Interviewer: The target is a retrotransposon gag domain-containing protein from Trifolium medium: MKHKPPTFTGGYNPEGAVKWLEEVEIIFEAMRCTEEDKTSLGSYMLREEANHWWKNVRQRIGAGGIVITWEMFKREFWVKYFPADVRNRKMVEFLELKQGNMTVAEYAAKFESLSAFSPYYNTP

The starting binder is a nanobody, numbered sequentially rather than by an antibody scheme: EVQLVESGGGLVQPGRSLTLSCAASGFAFSNTRMGWYRQAPGKQRELVAAIHSTFTVKADSVKGRFTISRDNAKNSIYLQMNSLRPEDTALYYCAAKSGIFSPDYWGQGTQVTVSS

The two are predicted to dock like this:
Amino acid sequence: MKHKPPTFTGGYNPEGAVKWLEEVEIIFEAMRCTEEDKTSLGSYMLREEANHWWKNVRQRIGAGGIVITWEMFKREFWVKYFPADVRNRKMVEFLELKQGNMTVAEYAAKFESLSAFSPYYNTP
Amino acid sequence: EVQLVESGGGLVQPGRSLTLSCAASGFAFSNTRMGWYRQAPGKQRELVAAIHSTFTVKADSVKGRFTISRDNAKNSIYLQMNSLRPEDTALYYCAAKSGIFSPDYWGQGTQVTVSS
């Protein structure tokens, strides 16, 4: 059974961006990808706006023959698609979350959605 | 603090089944990547299976035989190991990664020995 990494098209989609990056990483580990292969495969799965974004970034950070690592890719992707203002808004939304008029099911779904980003609320 | 406690290892005959459990605490379980890794004597530690939310992956070497699952109510993951073979003998570790840039957390491991 072979694993195929998901694609990512870009645009304003911070939840999708985080999910994409998390799934890609676990797939790469299952495939035993080398660091060099991770960047190649990850960038190959970018489509549309995300592909254009990466082409421009690659020229900038790969200047002078610098080998682009998977860690560098992750940092650039993160800054572009899950920037600090988005993280701050989700953190505030999470801290202010109250049941209010929501059903138990609605509250649980909202809590789950916001808590998915809690590992990232304190990142630079 | 993060704690991962594996259980369910033991000595079993080839062809039998075994279920490993890993109880987790100290982090937001439902959205954390969890996995089972194994290390045989003299070999490097390798991924067996991993789960993030409901998305799962497994190593080719265990395809069709092992299944990872998650129970968020019990803050636990499981590894169902069927059709065990001597080459599955290893120390099995539970691991967690709470975010893309966070370090991995590891349990102490549970020994699985497959022998006649």

What does the site look like?

Designer: It is mostly helical, with acidic residues surrounding hydrophobic ones. The binder's CDR2 loop covers target I26 and I27, its CDR3 reaches target W78 and Y120, and its framework meets target E29, A30 and R32. All structures and binding effects here are computed predictions, with no laboratory measurement behind them.

Interviewer: The first step mutates the binder with I100L and F101L. Does binding drop?

Designer: Yes, predicted binding drops sharply. In CDR3, I100 rests against target L21, E22, W78 and Y120, with a backbone hydrogen bond to Y120, while F101 lies against target K74 and W78. The variant has no reliable pose. Leucine keeps both positions hydrophobic, so shape probably matters, though either mutation could be responsible.

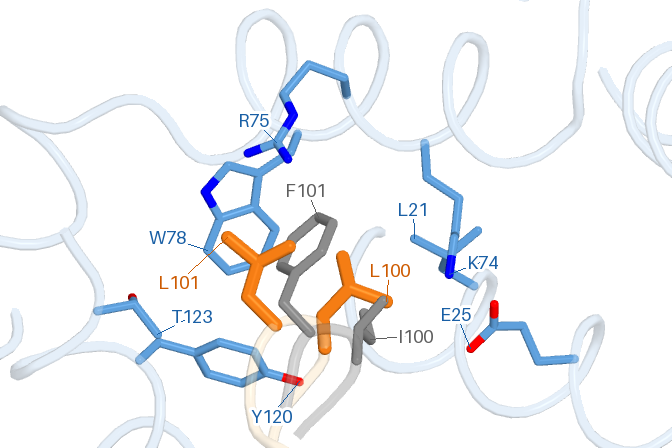
I100L and F101L, with old side chains gray, new ones orange, and target residues including L21, K74, W78 and Y120 blue. Here and below, any dashes link polar atoms that lie close in one sampled model; a bond that most other predictions lack is treated as absent in the text.

Interviewer: Do S98P and G99T favour or disfavour binding?

Designer: They strongly disfavour it in the model. Both original CDR3 residues only graze target P119, and G99 also brushes target Y120, yet the variant finds no clear placement. Adding proline and removing glycine both restrict the backbone, which may distort the loop.

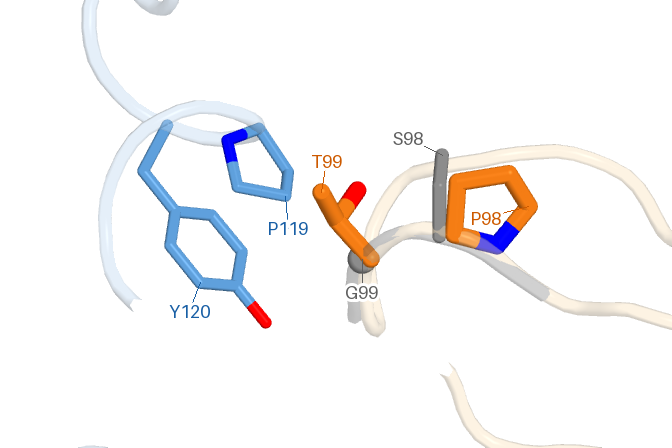
S98P and G99T, overlaid on the earlier pose near target P119 and Y120.

Interviewer: Is complex formation favoured by S30A with R33S?

Designer: It is heavily disfavoured, by prediction. In CDR1, S30 hydrogen-bonds to target E112 and R33 leans on target I26. Alanine lacks the hydroxyl and serine lacks arginine's reach. Either loss might explain why no convincing complex emerges.

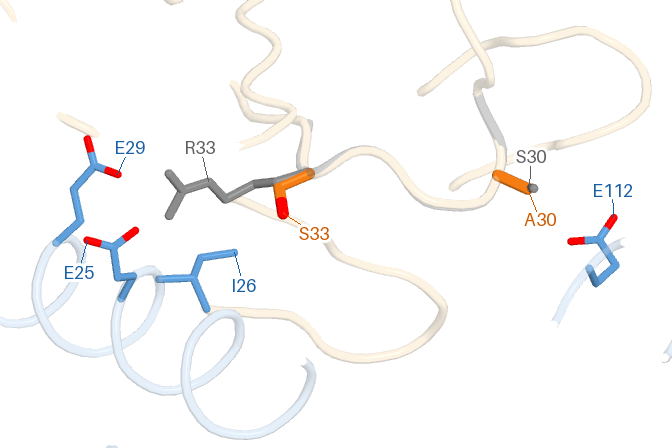
S30A and R33S, overlaid on the earlier pose near target E25, I26, E29 and E112.

Interviewer: Will A50Y and G99M let the binder engage more strongly?

Designer: No, it is expected to engage less strongly. A50 in CDR2 sits against target I26, and G99 skims target P119 and Y120. Both replacements are much larger, so crowding is plausible, but the pose is too uncertain to show it.

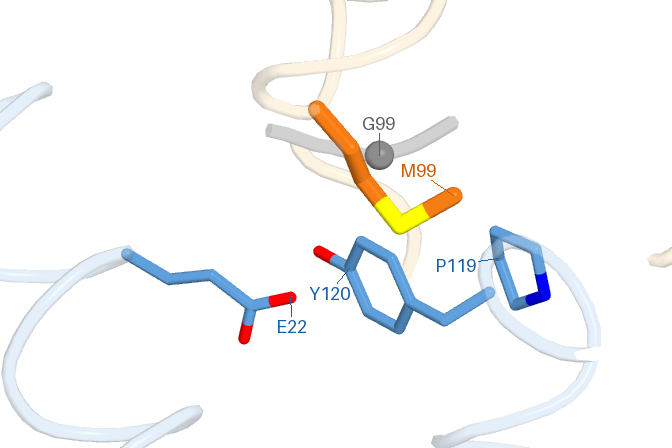
G99M, overlaid on the earlier pose near target E22, P119 and Y120.

Interviewer: Judge the F55N and I100Q variant. Does binding drop?

Designer: Yes, modelled binding falls steeply, with no dependable pose. F55 in CDR2 covers target E23, I26 and I27, while I100 occupies the patch around target L21 and W78. Polar amides are costly to bury without hydrogen-bond partners, so one or both probably suit these surfaces poorly.

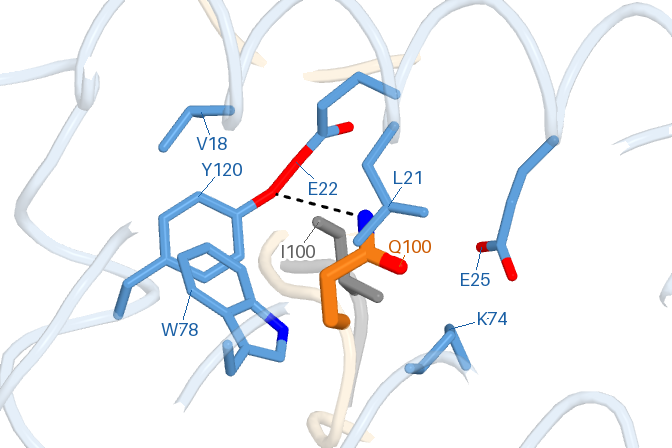
I100Q among target L21, E22, W78 and Y120.

Interviewer: Does F55N favour binding when paired with F101V?

Designer: The pair greatly disfavours predicted binding. It removes the aromatic rings lying against target I26 and I27 on one side and K74 and W78 on the other, and the placement becomes uncertain. Valine may be too short, but F55N prevents a separate verdict on it.

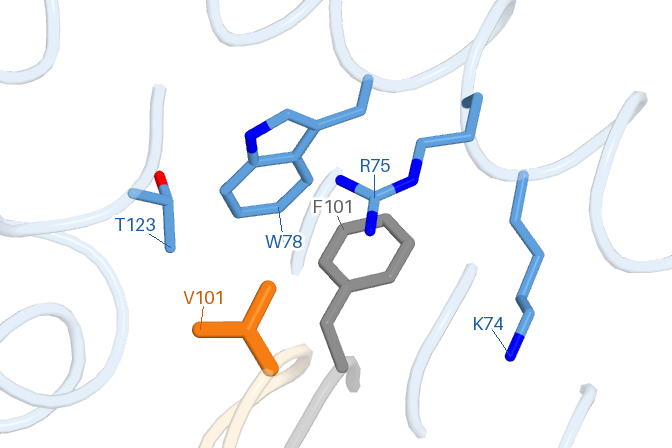
F101V, overlaid on the earlier pose near target K74, R75 and W78.

Interviewer: Is complex formation favoured or disfavoured by A28D and I100L?

Designer: Strongly disfavoured in the prediction, which settles on no pose. A28 in CDR1 only brushes target S118, whereas I100 is well engaged around target W78. Both variants containing I100L fare badly, hinting that isoleucine's branching matters, although neither tests it alone.

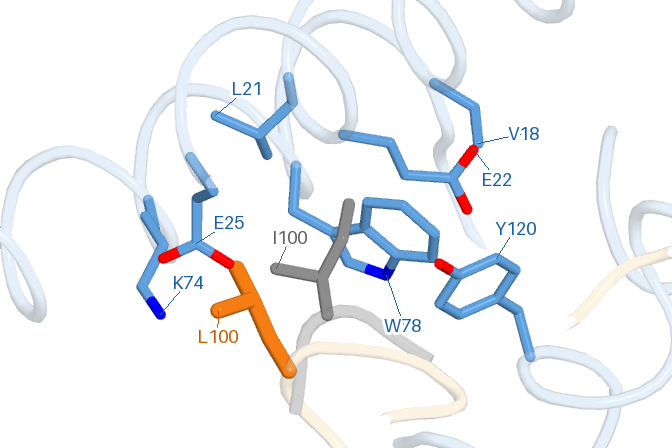
I100L, overlaid on the earlier pose near target L21, E22, W78 and Y120.

Interviewer: Will R33F and F55Y give stronger engagement?

Designer: No, the computed engagement is far weaker. Both original residues touch target I26, and the variant cannot be placed with confidence. R33F removes a positive charge beside an acidic helix, while F55Y adds a hydroxyl near hydrophobic residues. This step cannot separate those effects.

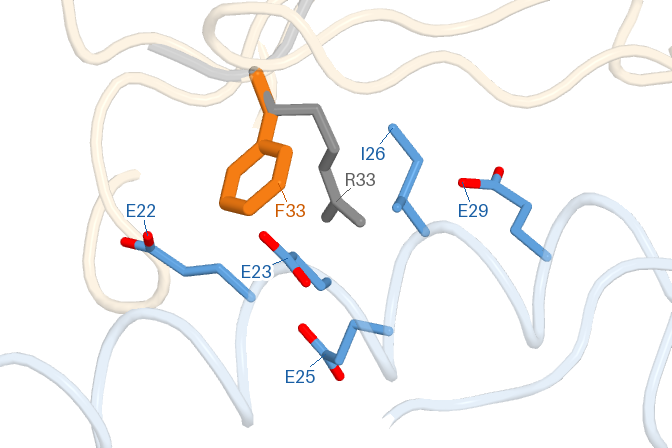
R33F, overlaid on the earlier pose near target E22, E25, I26 and E29.

Interviewer: Take I51L with F55Y. Does binding drop?

Designer: No, it is predicted to hold steady. Tyrosine covers target E23, I26 and I27 as phenylalanine does, and CDR2 position 51 grazes target I26 either way. The hydroxyl seems tolerated, making R33F the likelier problem in the previous step. The starting design remains the incumbent, our best so far.

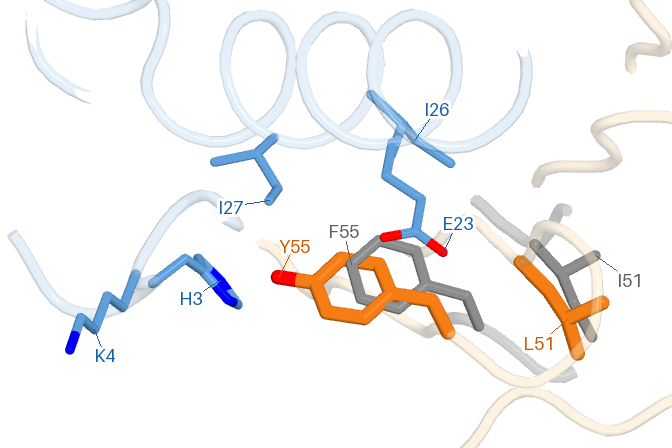
I51L and F55Y beside target E23, I26 and I27.

Interviewer: Comment on whether S30R with V57A favours binding.

Designer: It favours predicted binding, and both mutations carry forward into the new incumbent. S30's hydrogen bond to target E112 is lost, and R30 has no steady partner in this model. In CDR2, V57 touches target H3, I26, I27 and A30, of which A57 keeps only the isoleucines. These contacts do not explain the gain, and neither mutation can take sole credit.

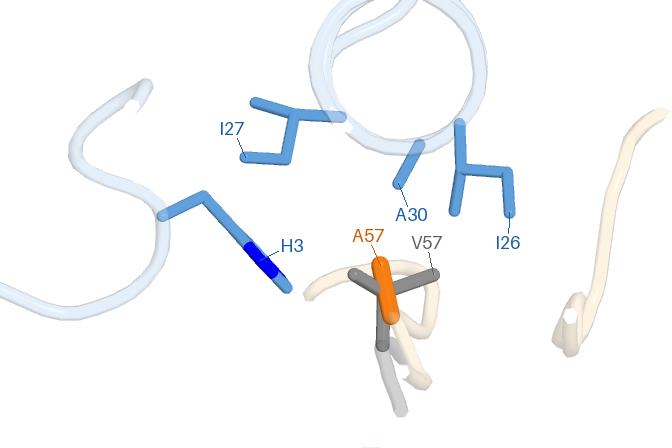
V57A beside target H3, I26, I27 and A30.

Interviewer: On that incumbent, is complex formation favoured by S98R and F101L?

Designer: It is predicted to be greatly disfavoured. F101 now lies against target K74, R75, W78 and P124, and S98 skims target P119. The variant has no trustworthy pose. Leucine may cover that patch poorly, or arginine may add unwelcome charge near the target's basic residues.

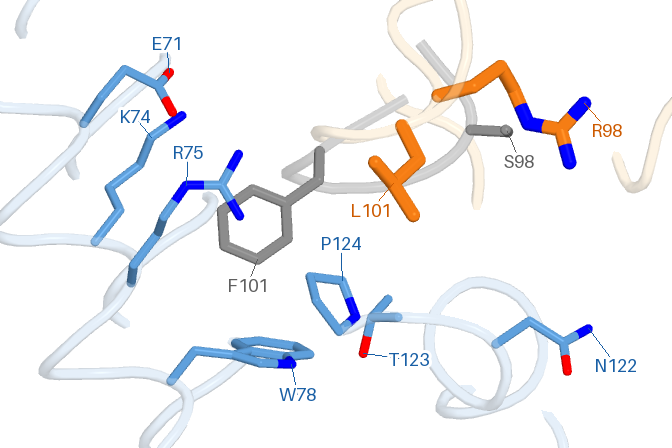
S98R and F101L, overlaid on the earlier pose near target K74, R75, W78 and P124.

Interviewer: Will A50V and S98F make the binder engage more strongly?

Designer: No, much less strongly in the model, which leaves the placement unresolved. A50's methyl group meets target I26, where even valine might be too bulky. Alternatively, a ring at binder position 98, beside target P119, could disturb CDR3.

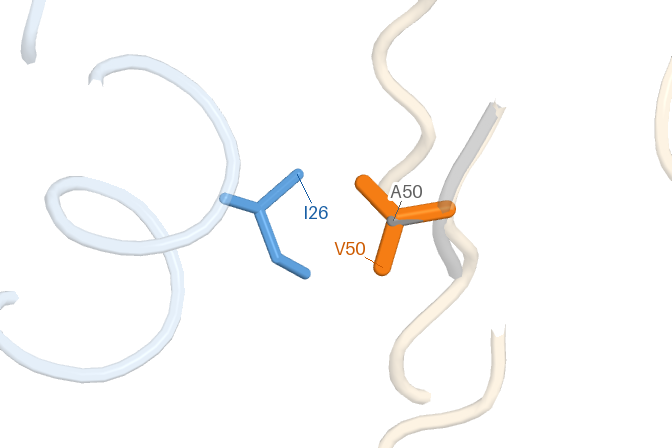
A50V, overlaid on the earlier pose beside target I26.

Interviewer: Judge I51L with F101A. Does binding drop?

Designer: Yes, a large drop is predicted, and no clear pose survives. I51 only grazes target I26, and I51L appears tolerated alongside F55Y. Suspicion therefore falls on F101A, which removes the ring resting on target W78 and the long side chains of K74 and R75.

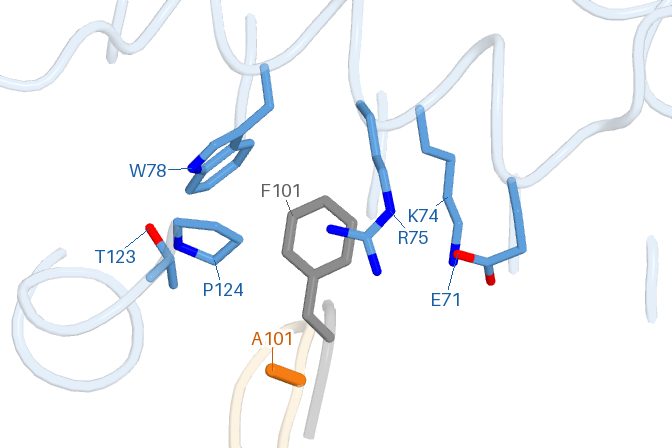
F101A, overlaid on the earlier pose near target K74, R75, W78 and P124.

Interviewer: Do R33H and I51T favour or disfavour binding?

Designer: They strongly disfavour modelled binding. In the incumbent, R33 forms salt bridges with target E22 and E25 and lies along E25 and I26. Histidine is shorter and mostly neutral, so it probably cannot do the same. I51T, though barely in contact, could also unsettle CDR2, and the variant's pose is too doubtful to tell.

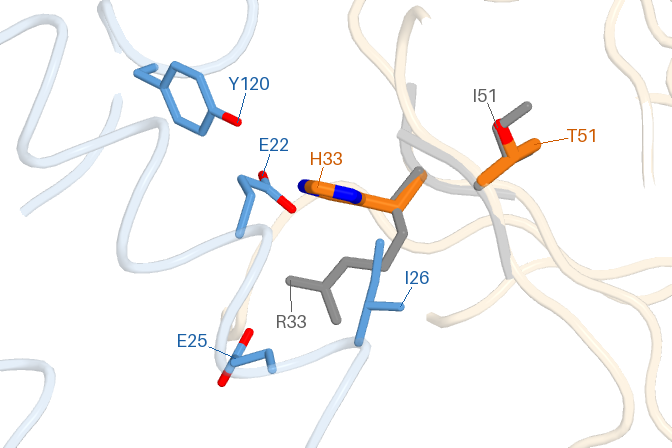
R33H and I51T, overlaid on the earlier pose near target E22, E25 and I26.

Interviewer: Is complex formation favoured or disfavoured by H52Y and S98L?

Designer: Favoured, according to the prediction, so both join the incumbent. In CDR2, H52 touches target E22, while the longer tyrosine also reaches target K19. L98 grazes target P119 just as serine does, and binder I100 regains its backbone hydrogen bond to target Y120, absent in the previous incumbent. Broader packing or a better seated CDR3 could account for the gain.

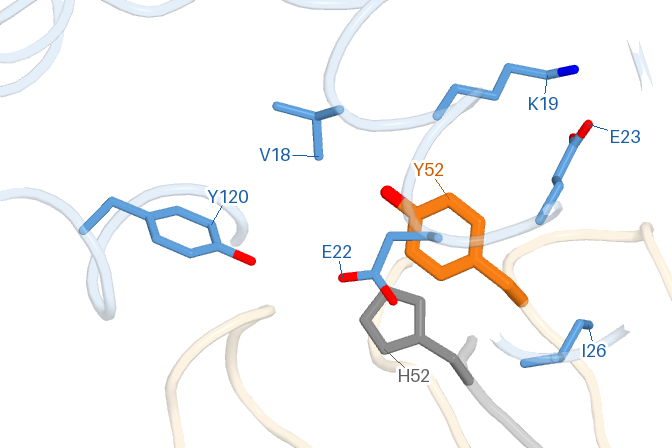
H52Y beside target K19, E22 and Y120.

Interviewer: Will A28D and K58Y let it engage more strongly?

Designer: No, weaker engagement is predicted, and the incumbent stays. Binder position 28 has no lasting contact before or after, and CDR2 position 58 only brushes target A30 either way, so the contacts offer no explanation. Both mutations make the binder more negative, which might suit this acidic site less well.

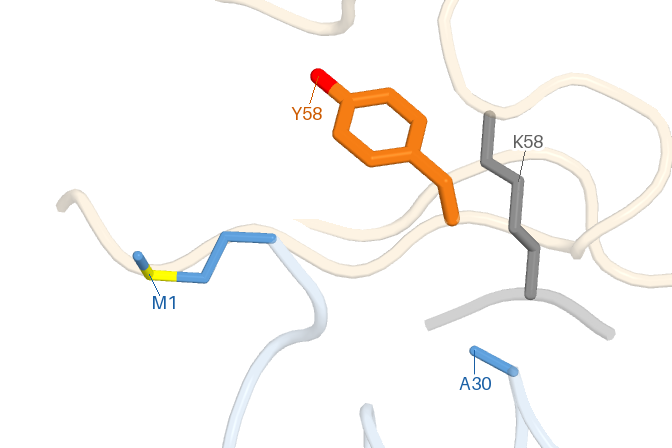
K58Y near target M1 and A30.

Interviewer: Which design ranks best overall?

Designer: The one carrying S30R, H52Y, V57A and S98L: EVQLVESGGGLVQPGRSLTLSCAASGFAFRNTRMGWYRQAPGKQRELVAAIYSTFTAKADSVKGRFTISRDNAKNSIYLQMNSLRPEDTALYYCAAKLGIFSPDYWGQGTQVTVSS

Its predicted binding is far better than the start's, and its interface is modelled with moderate confidence. In this complex, binder R30 does lie against target E112 and forms a salt bridge with it.

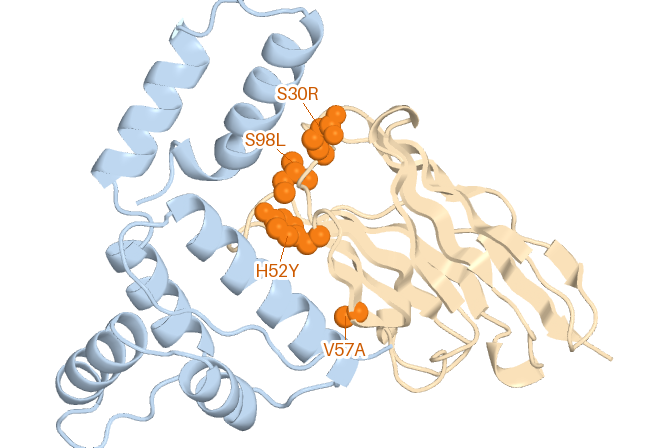
The whole final complex, with the target pale blue, the binder pale orange, and side chains that differ from the start as orange spheres.

Interviewer: What does this target want from a binder?

Designer: The predictions favour shaped hydrophobic contacts bordered by complementary charges. In CDR3, that means isoleucine at 100 and phenylalanine at 101 around target W78, with glycine at 99. Over target I26 and I27, they favour an aromatic ring at binder position 55 and small residues at 50 and 57. Arginine at 33 suits target E22 and E25, while framework Y37, L47 and E46 meet target E29, A30 and R32. Tyrosine at 52 is favoured together with leucine at 98, as is arginine at 30 with alanine at 57.

The predictions argue against shrinking 101, reshaping 100, putting polar amides at 55 or 100, enlarging 50 or 99, and removing the charge at 33. Since every step changes two residues, each preference at a single position remains an inference.